The target was the putative two-component-system connector protein YcgZ from Mixta, possibly a single domain of it.

Target sequence: MMQQQRWTPEAGCKPVQPYAMADSTIPTRQETLGQVVEDILRAGQSVNRKAICSRLLVKLDGAAGTEMETHYHGLLALVLGRE

Starting nanobody, numbered sequentially along the chain: QVQLQESGGGLEQPGGSLRLSCATSGVTVSDDIMGWYRQAPGKQRELVATFFNERRKYYADFVEGRFTISRDNAKNTVYLQMNGLRPEDTAVYYCHALVEPEDTGDDADYWGQGTQVTVSS

Structure prediction before any mutation:
């Protein structure tokens, strides 16, 4: 999965916020995965399925008892669904 | 060198039980993501259950509380206890490990040879 990187500083006029726990709006899968990948890159780490799962597991632990549990569980299943 | 070897498959009647075992070497069962997938004829391989870490497991919706994944760290073995078996559970079941060897930046999937589970109707 290789995408040519395209940067436009004014792209993304959408009202998408960084994910926060307690947010009344459940983020899309793309929003959560985008933030996870960004966090991995900022930490100077390689982007791979283990790194993504590790970050999602931290978010899941912080989401115990909330609607976000189902969201993070679904993302973990998506990441591991590859053969 | 990673090796996964499944056992415990067989023929059962509906409502019966089986316990699958996956003996491993070259992985750390407590540290790597370990799990079970299944593949029925003509279908894609699908996730059944996985250990993400010591505290977190995942089960696919179709499991419906019937299967339990467990591990024995001293034996480096992962198990799948399957209860309430249905004909729809008929498939080859594969042990799986997701490992990042040598900090290369790439992870890799490792699979066992599979064990056949057949539930008669």
């Amino acid at each position: 999965m290789m995408q040519q990187q395209r940067w436009t500083p004014e792209a993304g006029c959408k009202p998408v916020q960084p994910y926060a726990m307690a947010d009344s709006t459940i983020p899309t899968r793309q929003e959560t995965l985008g933030q996870v990948v960004e966090d991995i890159l900022r930490a100077g780490q390689s982007v791979n399925r283990k790194a993504i799962c590790s970050r999602l597991l931290v978010k899941l632990d912080g989401a115990a008892g909330t609607e976000m549990e189902t969201h993070y569980h679904g993302l973990l299943a998506l990441v591991l669904g590859r053969e | 060198q990673v090796q996964l070897q499944e056992s415990g498959g067989g023929l059962e009647q509906p409502g019966g039980s089986l316990r699958l075992s996956c003996a491993t070497s070259g992985v750390t069962v407590s540290d790597d993501i370990m799990g079970w997938y299944r593949q029925a004829p003509g279908k894609q391989r699908e996730l059944v259950a996985t250990f993400f870490n010591e505290r977190r497991k995942y089960y696919a919706d179709f499991v419906e509380g019937r299967f339990t994944i467990s591990r024995d760290n001293a034996k480096n073995t992962v198990y799948l206890q399957m209860n309430g078996l249905r004909p729809e559970d008929t498939a080859v079941y594969y042990c799986h490990a997701l490992v990042e060897p040598e900090d290369t930046g790439d992870d890799a999937d490792y699979w066992g040879q599979g064990t056949q589970v057949t539930v008669s109707s």

All structures and mutation effects described here came from computational prediction, and none was measured.

## Y58Q

Y58Q, in the binder's CDR2, was favored by the calculation. Tyr58 had rested against target Ala77, whereas glutamine lay against target His73 and hydrogen-bonded to it, a polar pairing that may have contributed to the gain. Elsewhere, the backbone of binder Asp31 gained a hydrogen bond to target Lys50, while binder Tyr37 and Thr50 lost their contacts with target Leu80. This variant became the parent sequence.

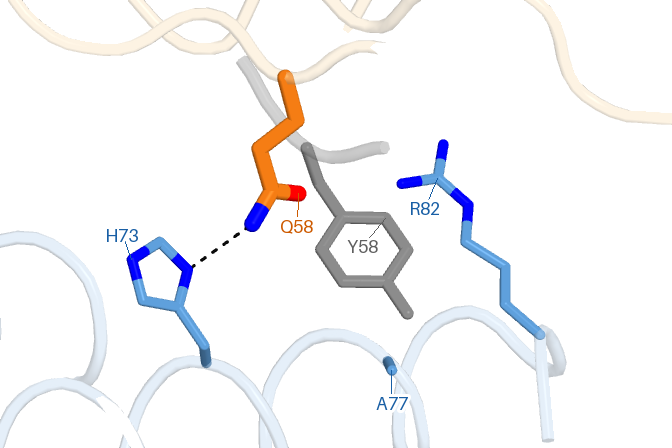
Y58Q beside target His73, Ala77 and Arg82, with the old side chain in gray, the new one in orange and target residues in blue. Each close-up shows one of several predicted models, with close polar atoms joined by dashes; the discussion ignores those that don't recur across predictions.

## F52H, L98F and D109H

The combination of F52H in CDR2 with L98F and D109H in CDR3 ranked far worse. In the parent sequence, Phe52 had packed against target Leu57, Leu76 and Leu80, while Leu98 lay against target Arg49 and Asp109 formed a salt bridge with it. The variant could not be placed reliably on the target. Putting a polar ring among leucines and removing a complementary charge were both plausible costs, but their effects could not be separated.

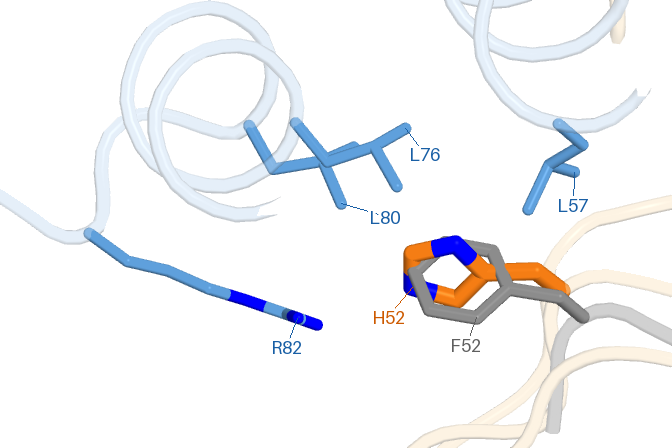
F52H, overlaid on the parent's pose, with target Leu57, Leu76, Leu80 and Arg82.

## R56H

R56H, in CDR2, was predicted to be helpful. Arg56 had lain against target Leu57 and Leu60 and formed a salt bridge with target Asp61. Histidine kept both leucine contacts and met Asp61 with a hydrogen bond, so a compact polar ring may have suited this partly nonpolar spot better than a long, charged chain. Binder Gln58 also gained a hydrogen bond to the backbone of target His73. The mutation was carried forward, giving a parent sequence with Gln58 and His56.

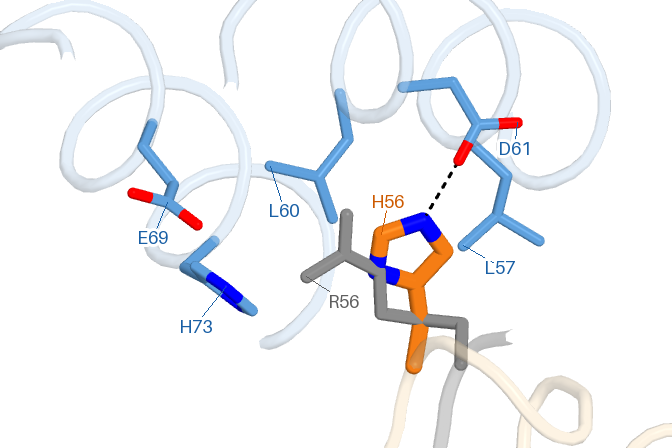
R56H with target Leu57, Leu60, Asp61, Glu69 and His73.

## Q58M

Q58M left the ranking about where it had been. Methionine gave up the glutamine's hydrogen bonds to target His73 and settled against target Leu76 and Ala77. Binder Thr50 and Phe52 picked up contacts with target Leu80 and Cys53, respectively, while His56 lost touch with target Leu60. Nonpolar packing appeared to be an even trade for hydrogen bonding here, and the parent sequence kept Gln58.

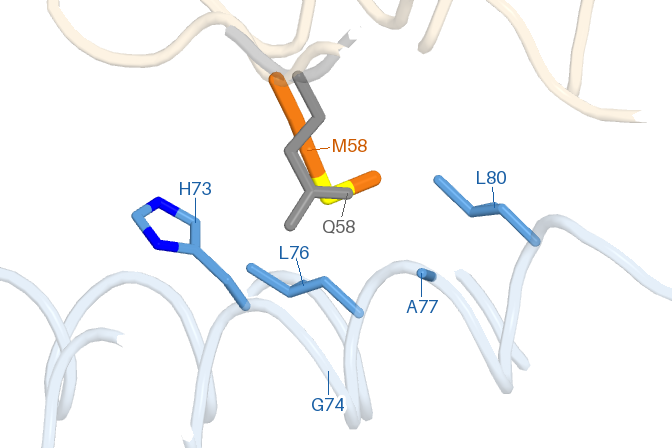
Q58M among target His73, Gly74, Leu76, Ala77 and Leu80.

## F52Y, N53F and L98S

Together, F52Y and N53F in CDR2 and L98S in CDR3 were strongly disfavored. Tyr52 retained the phenylalanine's leucine contacts and added a hydrogen bond to target Arg82. Asn53 had only grazed target Leu57, whereas Phe53 spread over target Lys50, Cys53, Ser54 and Leu57. Ser98 exchanged the leucine's packing against target Arg49 and Lys50 for a hydrogen bond to Arg49.

The binder also shifted, losing the hydrogen bond from its Gly105 backbone to target Asn48. The new contacts may have come at the expense of the overall fit, though no single mutation could be blamed.

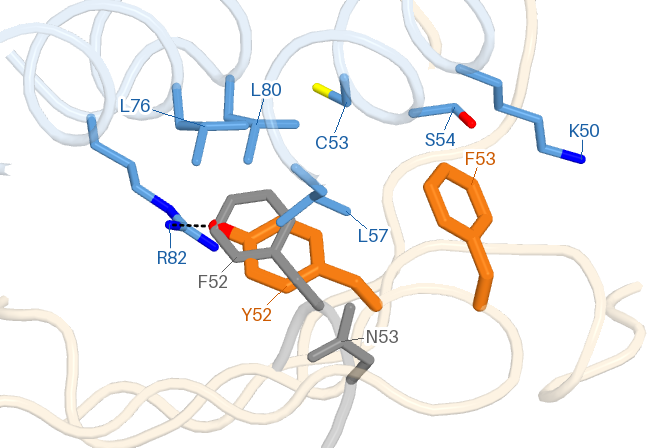
F52Y and N53F with target Lys50, Cys53, Ser54, Leu57, Leu76, Leu80 and Arg82.

## A108Y

A108Y, in CDR3, was predicted to be harmless but brought no clear gain. Both alanine and tyrosine made only glancing contact with target Arg49, suggesting that the position had room for a large ring but little for it to engage. The mutation was not adopted.

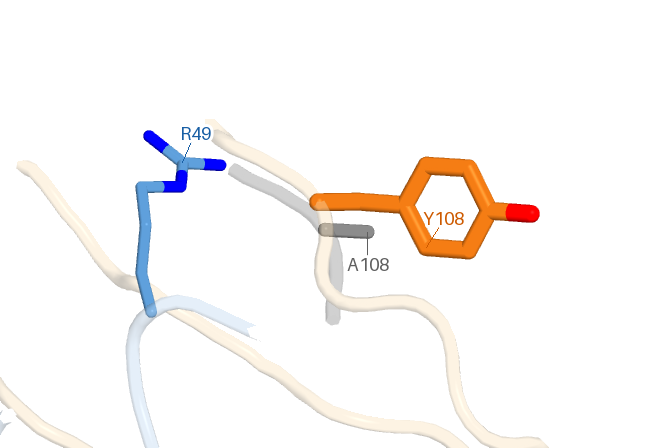
A108Y near target Arg49.

## L98F, V99P and D107K

The CDR3 variant carrying L98F, V99P and D107K ranked much worse. Asp107 had packed against target Asn48 and Arg49, hydrogen-bonded to the backbone of Arg49 and Lys50, and formed a salt bridge with Arg49. Lysine held none of these contacts. Phe98 kept Arg49 but traded target Lys50 for Leu80, and Pro99 lost the valine's faint contact with Lys50.

The pose moved, and the salt bridge from binder Asp109 to Arg49 disappeared too. Reversing a charge beside a basic patch was a likely cause, although the bulkier ring and the backbone constraint of proline could also have mattered.

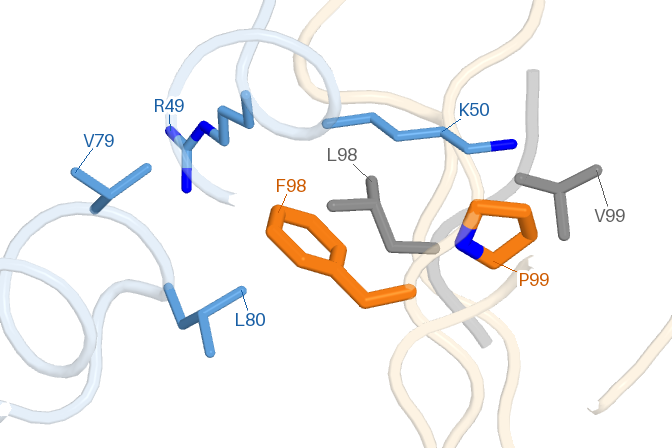
L98F and V99P with target Arg49, Lys50, Val79 and Leu80.

## D109G

The calculation disfavored D109G. Asp109 had formed a salt bridge with target Arg49 while sitting near the like charge of target Glu83, and glycine made no lasting contact. The neighboring part of CDR3 also loosened: Gly105 and Asp107 lost contacts with target Asn48, and Asp107 lost its hydrogen bond to the target's Lys50 backbone. Glycine may have left the loop too flexible or too short of negative charge, and Asp109 was retained.

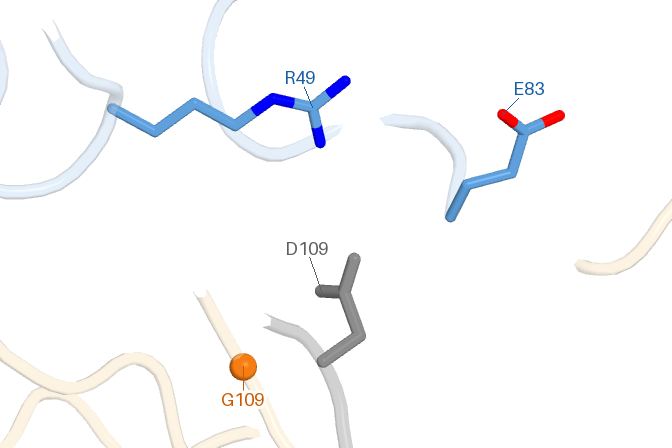
D109G with target Arg49 and Glu83.

## D31E

D31E, in CDR1, made no appreciable difference to the ranking. Both residues hydrogen-bonded to target Lys50 through their own backbone, which probably explained why a longer side chain mattered so little. The parent sequence was unchanged.

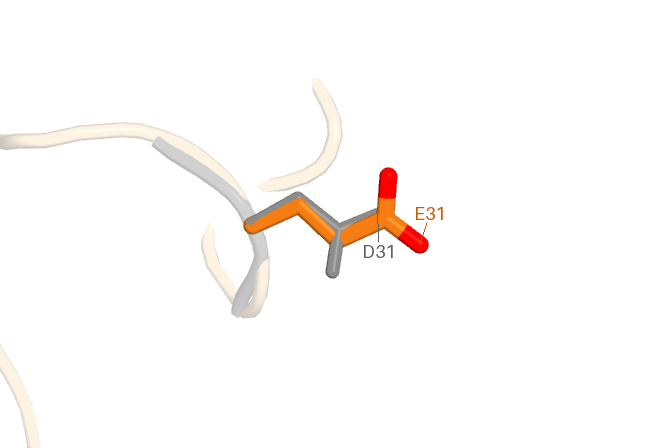
D31E, with no target residue close enough to be drawn.

## D32N

The CDR1 mutation D32N was predicted to be neutral. The salt bridge from Asp32 to target Lys50 became a hydrogen bond from asparagine, suggesting that a polar partner was sufficient here even without a charge. Asp32 stayed in the parent sequence.

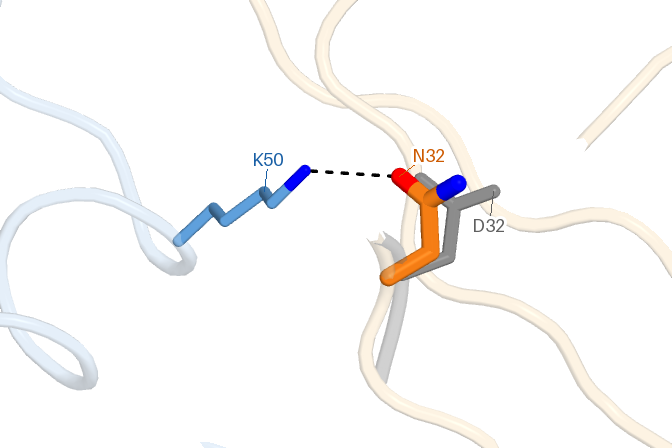
D32N beside target Lys50.

## F52G

F52G was predicted to be very harmful. It removed the ring that had packed against target Leu57, Leu76 and Leu80, and no dependable pose was found. As a single mutation, it isolated the importance of Phe52. The likeliest explanation was that glycine left this hydrophobic patch uncovered, perhaps while making CDR2 more flexible.

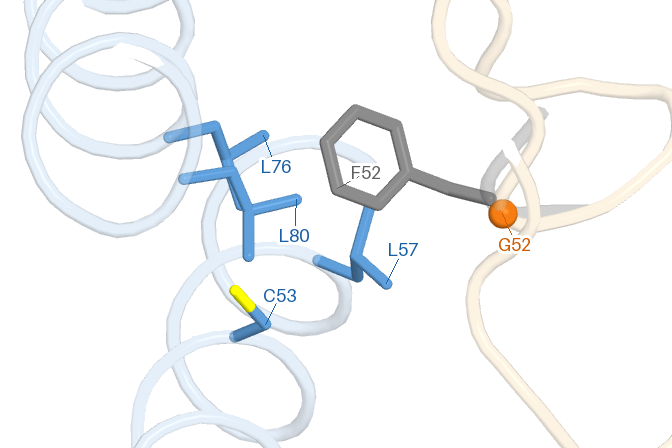
F52G, overlaid on the parent's pose, with target Cys53, Leu57, Leu76 and Leu80.

## D32E

D32E ranked about level with the parent sequence and was not kept. Glutamate preserved the salt bridge to target Lys50, whose flexible side chain could presumably adjust to the extra length. Taken with D32N, this suggested that position 32 accepted a range of acidic or amide partners for the lysine.

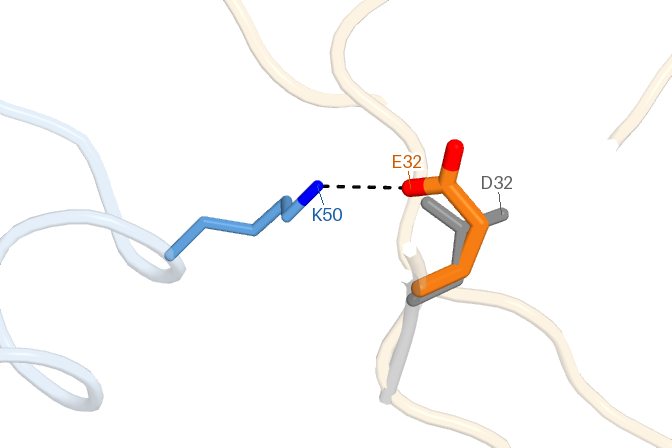
D32E beside target Lys50.

## D109E

The calculation was indifferent to D109E, and aspartate remained in place. Glutamate did not maintain the salt bridge to target Arg49, and binder Gly105 and Asp107 lost the same contacts as with D109G. Those losses alone therefore could not explain why glycine had ranked worse. Glutamate may have been tolerated because it preserved the loop's charge or backbone preferences, or because new contacts, such as binder Pro101 against target Asn48, compensated.

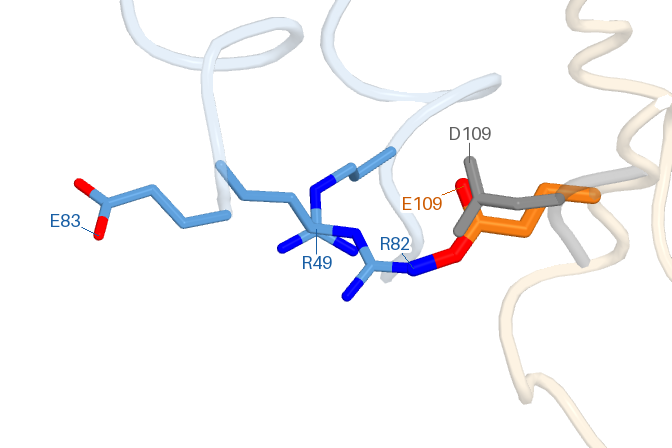
D109E with target Arg49, Arg82 and Glu83.

## F52Y, R55Y and D109S

A variant combining F52Y, R55Y and D109S was heavily disfavored by the calculation. It added a hydroxyl to the ring facing the target's leucines and removed the charges that had paired Arg55 with target Asp61 and Asp109 with target Arg49. No reliable binding pose emerged, so the new contacts could not be assessed. Both variants containing Tyr52 had fared badly, but neither tested it alone.

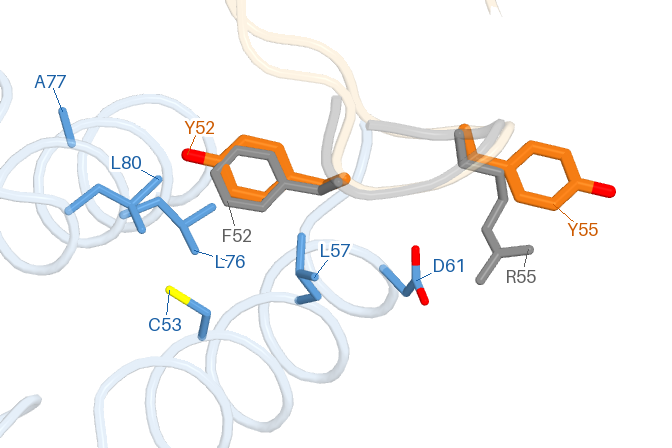
F52Y and R55Y with target Cys53, Leu57, Asp61, Leu76, Ala77 and Leu80.

## R55W, K57V and D107K

R55W and K57V in CDR2, made together with D107K, ranked far below the parent sequence. None of the new side chains held a steady contact with the target. Trp55 lost the salt bridge to target Asp61, Val57 lost a marginal contact with target His73, and Lys107 lost the aspartate's network around target Asn48, Arg49 and Lys50. This echoed the earlier variant containing D107K and was consistent with a need for an acid at 107, though the other mutations again prevented a firm attribution.

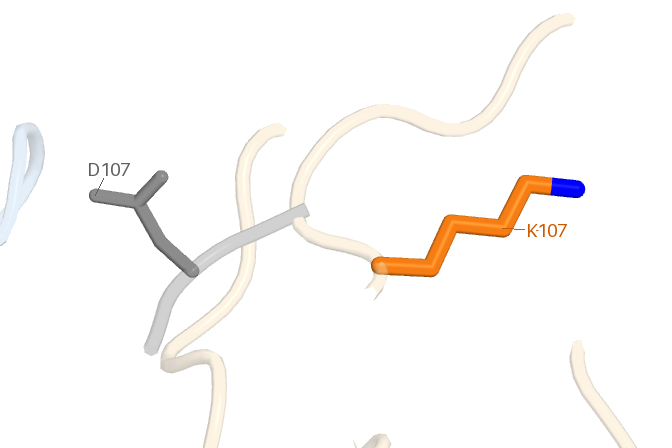
D107K, with the parent binder overlaid on the new pose and no target residue close enough to be drawn.

## E100Y

On its own, E100Y in CDR3 was predicted to be very harmful. Glu100 had only brushed target Asn48 and Lys50. Tyrosine packed against both, while the hydrogen bond from the binder's Gly105 backbone to Asn48 was lost. That bond had also disappeared in the neutral D109E variant, so the contacts did not account for the size of the drop. The ring may have crowded the loop, or the acid may have complemented the basic patch without touching it closely.

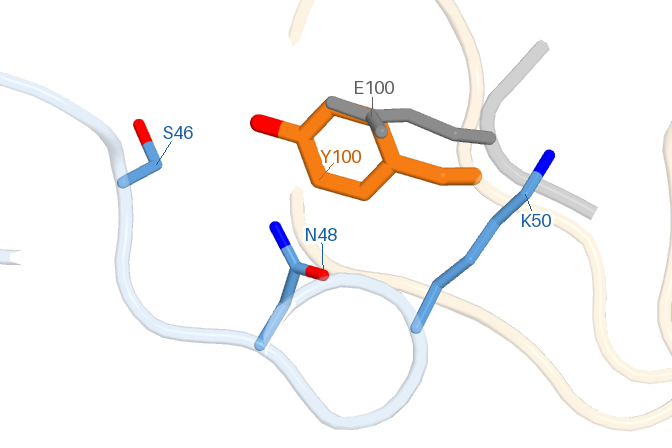
E100Y with target Ser46, Asn48 and Lys50.

## D32N, Q58M and A108Y

Combined, D32N, Q58M and A108Y ranked better, although each had been neutral alone. Asn32 replaced the salt bridge to target Lys50 with a hydrogen bond, Met58 exchanged hydrogen bonds to target His73 for packing against Leu76 and Ala77, and Tyr108 still only skimmed target Arg49. The surrounding contacts changed just as they had with Q58M alone, offering no clear explanation for the gain. Small benefits may have added up, but none could be singled out. All three mutations were carried forward.

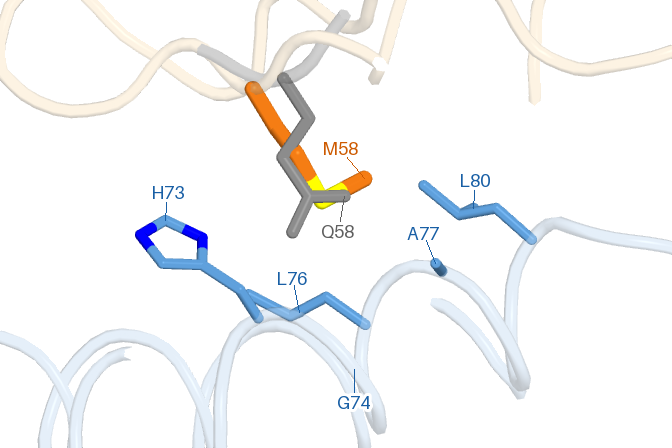
Q58M in the combined variant, with target His73, Gly74, Leu76, Ala77 and Leu80.

## The resulting design

That variant was the best overall. It differed from the starting nanobody by D32N, R56H, Y58M and A108Y, ranked far better than it, and had a confidently predicted interface.

Final sequence: QVQLQESGGGLEQPGGSLRLSCATSGVTVSDNIMGWYRQAPGKQRELVATFFNERHKMYADFVEGRFTISRDNAKNTVYLQMNGLRPEDTAVYYCHALVEPEDTGDDYDYWGQGTQVTVSS

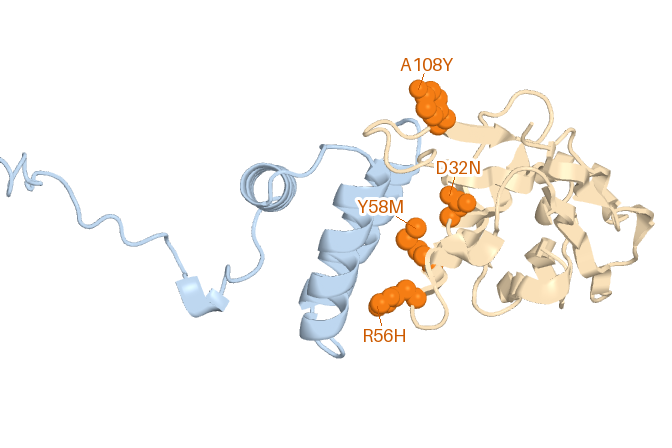
The final complex, with the target in pale blue, the binder in pale orange and side chains that differ from the start as orange spheres.

## What the target wanted from a binder

The predictions favored hydrophobic cover for the helical patch formed by target Cys53, Leu57, Leu76, Ala77 and Leu80. Binder Phe52 was central to it, supported by Ile33, Leu47, Thr50 and Met58. At position 58, glutamine ranked above tyrosine and methionine did about as well, so a flexible side chain appeared suitable whether polar or nonpolar. Beside this patch, target Asp61 was met by a positive charge at binder position 55 and by histidine at 56, which was preferred to arginine.

Around target Asn48, Arg49 and Lys50, the predictions favored an acidic CDR3. Asp107 engaged both the target's backbone and Arg49, Glu100 hydrogen-bonded to Asn48 in the final model, and either acid served at 109. Leu98 supplied packing against the long side chains of Arg49 and Lys50. Positions 31 and 32 tolerated conservative changes, and 108 accepted a large ring.

The clearest things to avoid were glycine at 52, tyrosine at 100 and, less severely, glycine at 109. Lysine at 107, polar rings at 52, aromatics at 55 and replacements for Leu98 appeared only in strongly disfavored combinations, so they remained suspect without being individually established as harmful.